# Side-chain replacements in a minibinder against Peptidase C56

The target is Peptidase C56 from Nesterenkonia.

Target sequence: MAENTPQITGKNIALLVTDGVELPELSEPIAAIKAAGGTPSIVSPNEESLQAMEGDWKHSEHFDVDVQLSTASAGDFDGLILPGGTLNADSLRIDKAAQRFVSAFFEAKKPVAAICHGPWILTEIDQVKGRRVTSFPSLKTDLTNSGAEWVDESAVVSEGLVTSRTPDDLDDFNHAFLTLVAQG

Starting binder sequence: LKKYSYDPTDDQAVFDELEYSTNGLVATYRMYKRLPKGSDTNKYEHRQAIRAAEYVEELPEMLKEAIRQNQ

This is the structural model for those sequences.
């Protein structure tokens, strides 16, 4: 029964997001983390709330911020999720606090999962060199130029990093990430 | 009954939503056309373009009604 869905009881997972996050890429991982017994926390440069979008054009639900990025420590978390949404990902990849927060998970060898445009920030912090990765196809050249092998697959696992392409991949994405967290 | 992220009785708000969502539809359609035909991401964007068109479809009638009420 429980063997088909990894269990992460007692684990804390950060989801790093700001305005423009792709709604299902935030809401479905949150639901999957809770269903597996973990605690999701929305970490954001925003003070109180952020607004999701659908398809990079339709404004969607607001989400409360659980932890302000300025005070966040990777030491408080067992894993990190980087959802997509073009506005969200582009804003975060130039945010120095976001870069430092993400880098700390790789330095600690904690699981990281990034979907759609979420992998964009990984090119800024040099964390894809030598890895097999995927993403939304618009990032292929950026990731390849940063030293990755880009492949067109639903969920790709490479040395503690899970990458995926679109919301269609979320089941595979969530399962791969939760598997890594449960092993740690 | 649908929930709206904008005030459907405010003609400017409905117009802004129509303009914004029409631009979203155009962008989604173009992405679907640029992705390799038959690929998983092309199929995803194909469905999203249909969803965007369905969403936009209801806005012109709402705009007409809102305009009439704001004489």
């Amino acid at each position: 029964m429980a063997e088909n869905t990894p269990q992460i009881t007692g684990k804390n997972i950060a989801l790093l997001v700001t305005d423009g996050v792709e709604l299902p890429e935030l809401s479905e991982p949150i639901a999957a983390i809770k269903a597996a017994g973990g605690t999701p926390s929305i970490v954001s440069p925003n003070e109180e709330s952020l607004q999701a979008m659908e398809g990079d054009w339709k404004h969607s639900e607001h989400f409360d911020v659980d932890v302000q990025l300025s005070t966040a420590s990777a030491g408080d978390f067992d894993g990190l999720i980087l959802p997509g949404g073009t506005l969200n990902a582009d804003s975060l990849r130039i945010d120095k606090a976001a870069q430092r927060f993400v880098s700390a998970f790789f330095e600690a060898k904690k699981p990281v999962a990034a979907i759609c445009h979420g992998p964009w920030i990984l090119t800024e912090i040099d964390q894809v060199k030598g890895r097999r990765v995927t993403s939304f196809p618009s990032l292929k050249t950026d990731l390849t130029n940063s030293g990755a092998e880009w492949v067109d697959e639903s969920a790709v696992v490479s040395e503690g990093l899970v990458t995926s392409r679109t919301p269609d991949d979320l089941d595979d994405f969530n399962h791969a990430f939760l598997t890594l967290v449960a092993q740690g | 009954l649908k929930k709206y992220s904008y005030d459907p009785t405010d003609d400017q708000a409905v117009f802004d939503e129509l303009e914004y969502s029409t631009n979203g539809l155009v962008a989604t359609y173009r992405m679907y056309k640029r992705l390799p035909k038959g690929s998983d991401t092309n199929k995803y964007e194909h469905r999203q373009a249909i969803r965007a068109a369905e969403y936009v479809e209801e806005l012109p009638e709402m705009l007409k009604e809102a305009i009439r009420q704001n004489q």

All structures here are predicted, and every outcome is computed from them rather than measured.

1. What happens when the starting binder takes D40V, R47Q and R51Q? The modelled interface deteriorates sharply. The original helix 2 residues form salt bridges with the target's R165, D168 and E54, respectively, and the mutant cannot be placed reliably on the target. Losing these charge pairs is the likely cause, though their separate costs are unknown. The starting sequence remains the working design.

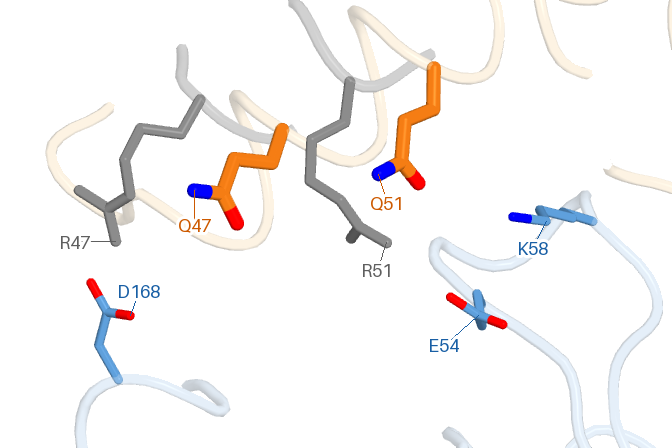
Binder replacements R51Q and R47Q, with old side chains in gray, new ones in orange and target residues E54, K58 and D168 in blue. Throughout, dashed lines are the polar contacts of just the one model drawn; a bond that most other predictions lack is treated as absent in the text.

2. How do L35I, D40E, E45D and Y55F fare? Together they are predicted to be very harmful and are dropped. Beforehand, binder L35 rests on target P137, binder D40 pairs with target R165, binder E45 lies against target F136, and binder Y55 meets target W57 and K58. The mutant has no dependable docked position. Since every charge is preserved, side-chain length, shape or the tyrosine hydroxyl may matter.

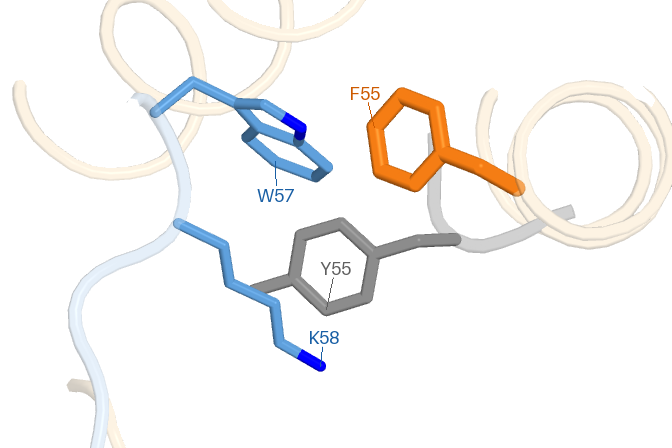
Y55F beside target W57 and K58, with the mutant laid onto the earlier design's pose.

3. What do L1M and M31E do? They improve the modelled interface greatly, and this mutant becomes the working design. Binder position 1 makes no lasting target contact in either form, while E31 in helix 1 sits against target F136 as the methionine did. Elsewhere, binder E17 gains a hydrogen bond to the backbone of target H59, and binder Y20 and Y44 lose their packing against target W57 and D168, respectively. These shifts do not readily explain so large a gain.

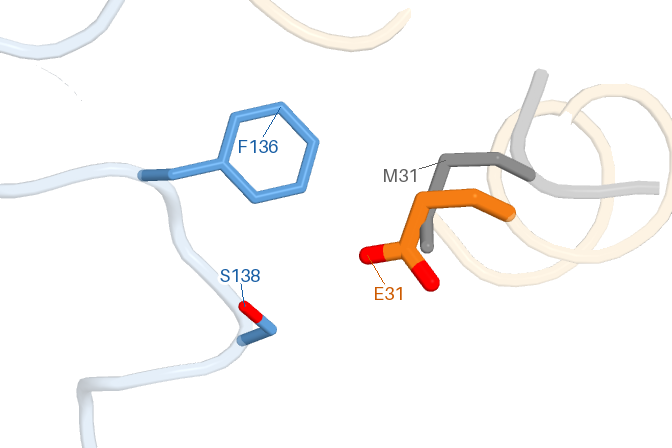
M31E with target F136 and S138.

4. Do E19Q, S21A and E45M help or harm? The set is predicted to be helpful and is carried forward. Binder position 19 has no steady partner, and A21 gives up serine's hydrogen bond to the backbone of target W57. Binder M45 keeps the contact with target F136, whose nonpolar ring plausibly suits methionine better than glutamate, although that replacement is not tested alone. The packing lost in the previous mutant returns, while binder R51 loses its salt bridge to target E54.

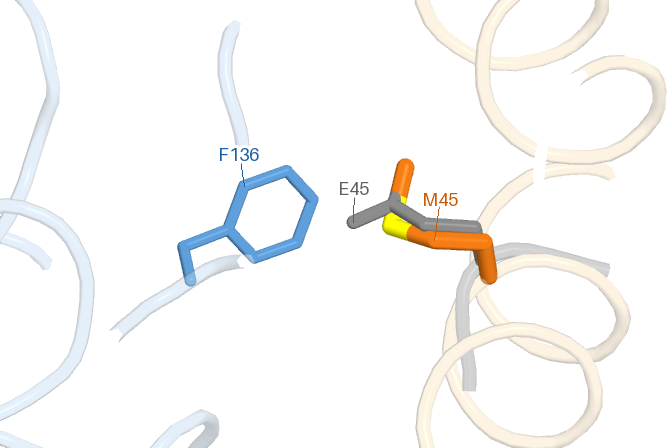
E45M next to target F136.

5. What follows from E17R, Y20R, Y44G and R47K? The modelled interface deteriorates severely, so none is kept. In the working design, binder E17 hydrogen-bonds to target H59, and binder Y20 lies against target M53, W57 and H59. On helix 2, Y44 covers target T166, P167 and D168, while binder R47 pairs with that aspartate. No reliable complex emerges for the mutant, perhaps because aromatic packing is removed from both helices at once.

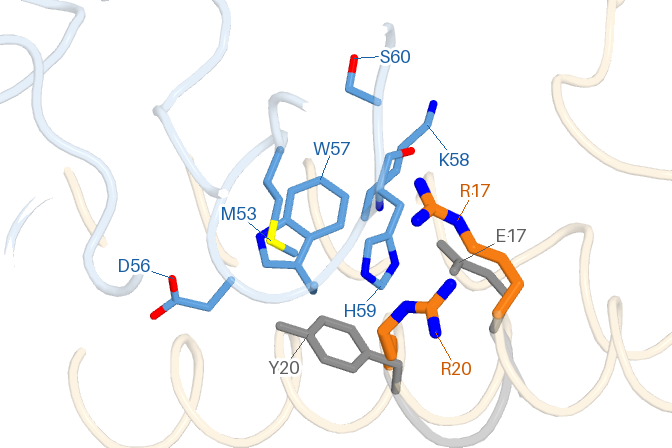
E17R and Y20R near target M53, W57 and H59, with the mutant superimposed on the earlier pose.

6. How does the binder respond to A13E, T41A, V56I and K64E? This combination is predicted to be strongly harmful and is discarded. Of the original residues, only T41 touches the target consistently, at P137 and R165. The mutant's placement is uncertain. Trimming threonine to alanine could leave a gap there, but indirect effects of the other replacements cannot be excluded.

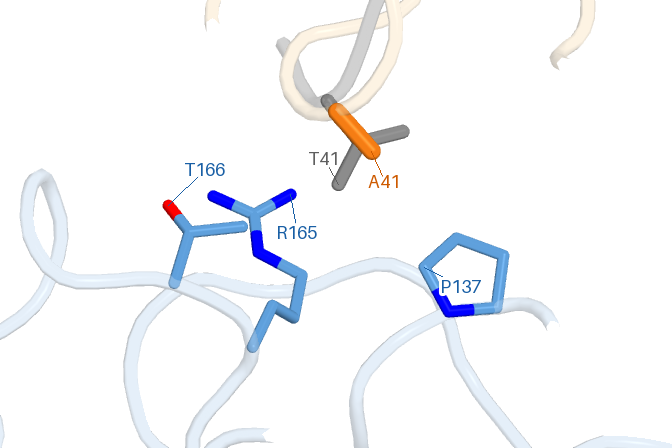
T41A with target P137, R165 and T166.

7. What is the effect of Y20I, E31Q, A52P and Y55E? A large deterioration of the modelled interface follows, and the working design stands. Binder I20 still reaches target W57 but loses M53 and H59, and binder Q31 only grazes target F136. Binder E55 trades tyrosine's packing against target W57 and K58 for a salt bridge to that lysine. Binder P52 stays against the tryptophan, though proline may strain helix 2. Hydrogen bonds from binder S5 and E17 to the target's H59 backbone also vanish, so the damage probably has several sources.

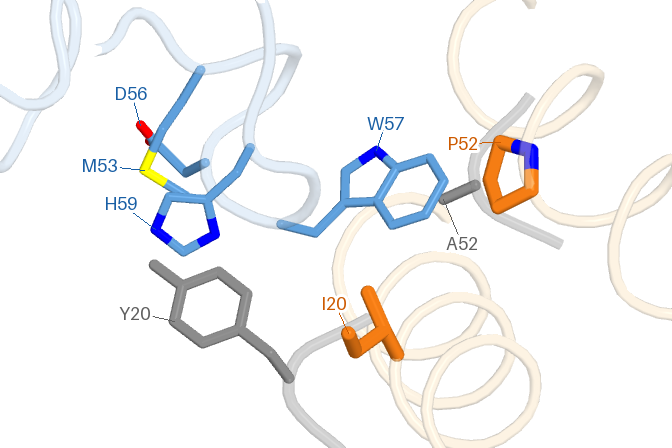
Y20I and A52P with target M53, D56, W57 and H59.

8. Where do E17N, Y44F and R51K lead? They are predicted to do substantial harm and are not retained. Binder N17 merely brushes target H59, without glutamate's hydrogen bonds to its backbone and side chain, and binder K51 makes less contact with target W57 than arginine did. Binder F44 preserves the packing against target T166, P167 and D168. The lost hydrogen bonds are a plausible explanation, though the missing tyrosine hydroxyl could also contribute.

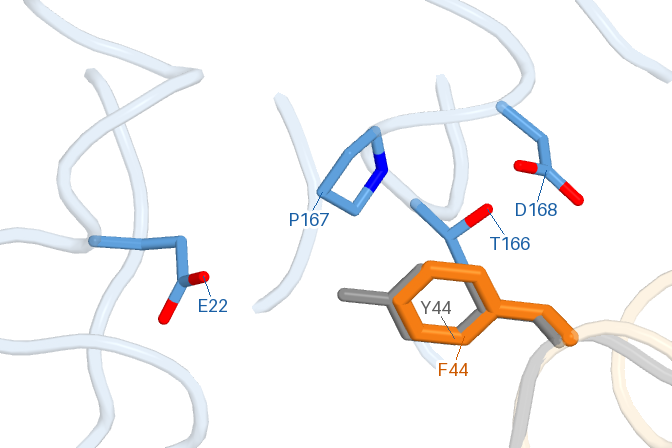
Y44F among target E22, T166, P167 and D168.

9. What comes of pairing A21Y with Y44S? The modelled interface deteriorates markedly, and the pair is set aside. Binder A21 lightly touches target W57, binder Y44 spans target T166 to D168, and after their replacement no trustworthy arrangement is found. Tyrosine may be too bulky for the first site, serine too small for the second, or both.

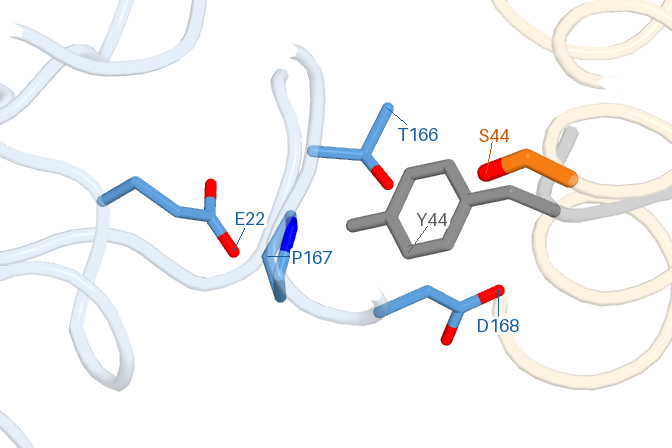
Y44S near target T166, P167 and D168, with the mutant overlaid on the earlier pose.

10. How do D11E and A27K affect the design? The modelled interface improves, and both enter the working design. Binder position 11 has no regular target contact before or after. Position 27 in helix 1 also has none as alanine, but lysine reaches target D56, lying against it and forming a salt bridge. This new charge pair probably accounts for the gain, even though binder E31 now sits near the same negatively charged residue.

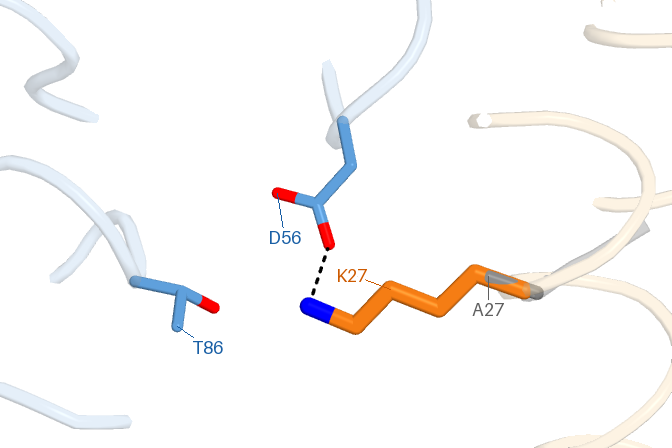
A27K with target D56 and T86.

11. What about E17D, K27R, R47Q and R51K? These are predicted to be highly harmful, leaving the working design unchanged. The shorter binder D17 loses its hold on target H59, binder R27 no longer engages target D56, and neutral binder Q47 gives up the salt bridge to target D168. Binder K51 packs more closely against target W57, apparently without compensating. Keeping the charge at positions 17 and 27 is not enough to keep their contacts in this mutant.

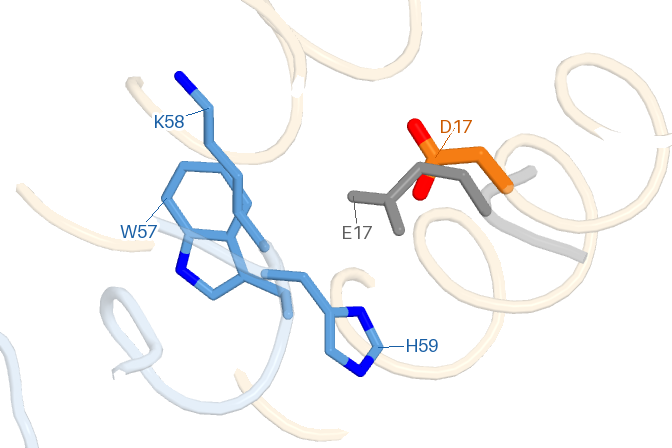
E17D beside target W57, K58 and H59.

12. What results from A21S, Q48E, V56I and P60S? The group is predicted to be helpful and is adopted. Binder S21 restores the hydrogen bond to the backbone of target W57, while binder positions 56 and 60 make no persistent contact. Binder E48 loses glutamine's packing against that tryptophan and lies near target E22, a like charge. The restored bond may outweigh this drawback, but mutant 4 improves while losing it, so the contacts give only a partial explanation.

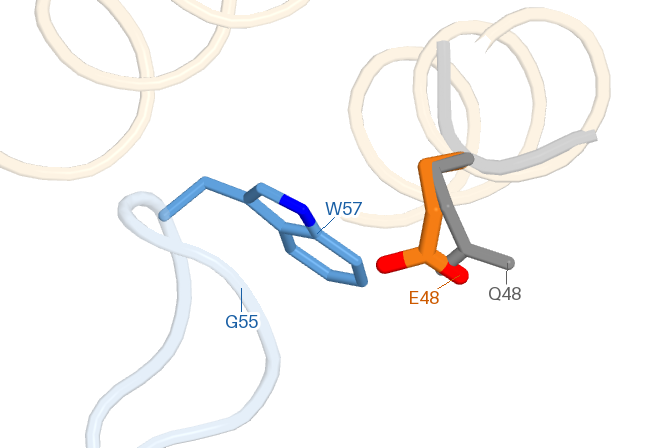
Q48E with target G55 and W57.

13. How does a mutant with G24D and Y44K compare? Its modelled interface deteriorates steeply, and it is not carried forward. Binder G24 sits at the edge of contact with target D56 and W57, where aspartate could bring crowding and repulsion. Lysine at binder position 44 might in principle pair with target D168, but it lacks the ring that covers target T166 and P167. These remain inferences, because the mutant cannot be docked with confidence.

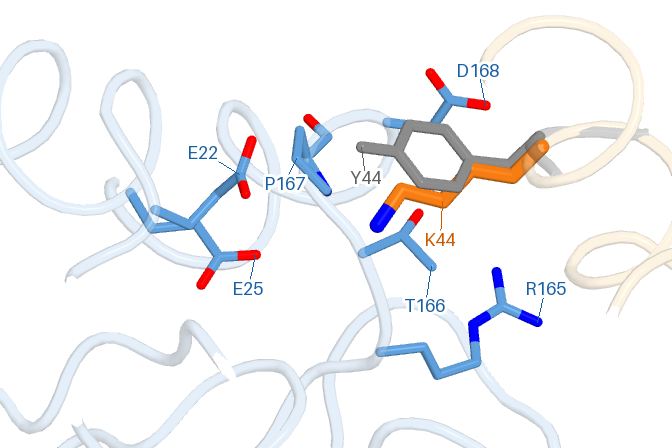
Y44K near target R165, T166, P167 and D168, with the mutant placed on the earlier pose.

14. What changes with S5H, A13E, S21A and T41A? The set is predicted to be harmful and is left behind. In a binder loop, S5 hydrogen-bonds to target Q51 and the backbone of H59, whereas histidine lies against target S60 and E61 and bonds to the latter's backbone. Binder A21 again loses the bond to target W57, and binder A41 keeps target P137 but loses R165. The new contacts seem not to repay these combined losses.

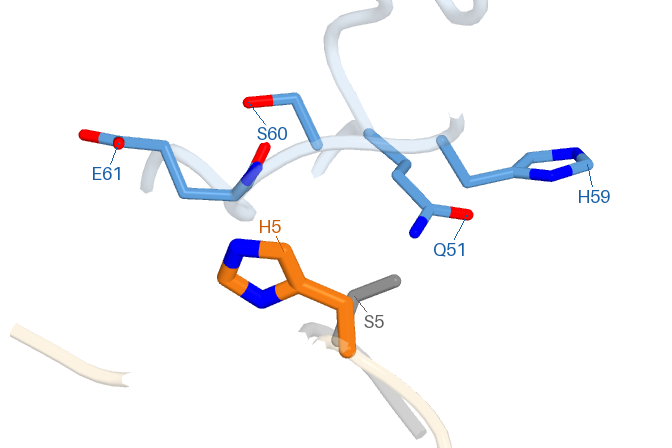
S5H with target Q51, H59, S60 and E61.

15. Which way do S5N, K27R and T28L move the design? The modelled interface deteriorates greatly, and the working design is retained. Binder N5 rests against target S60 without serine's hydrogen bonds. Binder R27 bonds to the backbone of target D56, giving up lysine's salt bridge there and its hydrogen bond to target T86. Binder position 28 skims target W57 either way, while binder T41 loses target R165 and gains F136. The lost polar contacts are a likely cause.

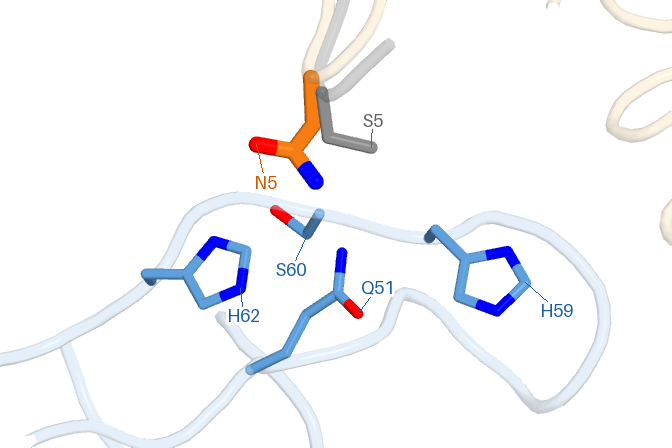
S5N with target Q51, H59, S60 and H62.

The best design overall is mutant 12, whose interface is confidently modelled and far improved over the start. It carries L1M, D11E, E19Q, A27K, M31E, E45M, Q48E, V56I and P60S, with position 21 back at serine.

Final binder sequence: MKKYSYDPTDEQAVFDELQYSTNGLVKTYREYKRLPKGSDTNKYMHREAIRAAEYIEELSEMLKEAIRQNQ

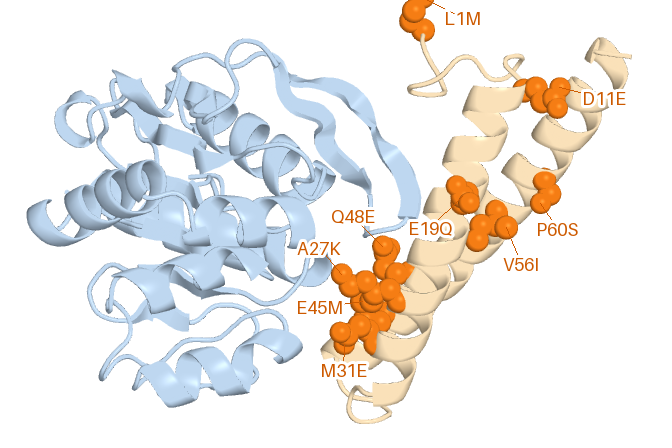
The final complex, with the target in pale blue, the binder in pale orange and side chains that differ from the start as orange spheres.

Along the target's stretch from Q51 to H59, the predictions favor hydrogen bonds combined with aromatic packing. Binder S5, E17 and S21 bond to the target backbone, although alanine at 21 also appears in improved designs. Binder Y20 covers target M53 and H59, while the binder's small A52 and aromatic Y55 meet target W57. Lysine at binder position 27 pairs with target D56, and arginine at 51 with target E54.

Around target F136 and P137, the favored binder offers E31, the nonpolar L35 and M45, and T41. From target R165 to D168, it presents a tyrosine at 44, flanked by salt bridges from D40 and R47.

The predictions argue against neutralizing the helix 2 salt bridges, replacing the interface tyrosines, shrinking T41 or assuming that a similar side chain will serve at positions 17 and 27. Because every mutant combines several replacements, these preferences are inferred from groups rather than established one position at a time.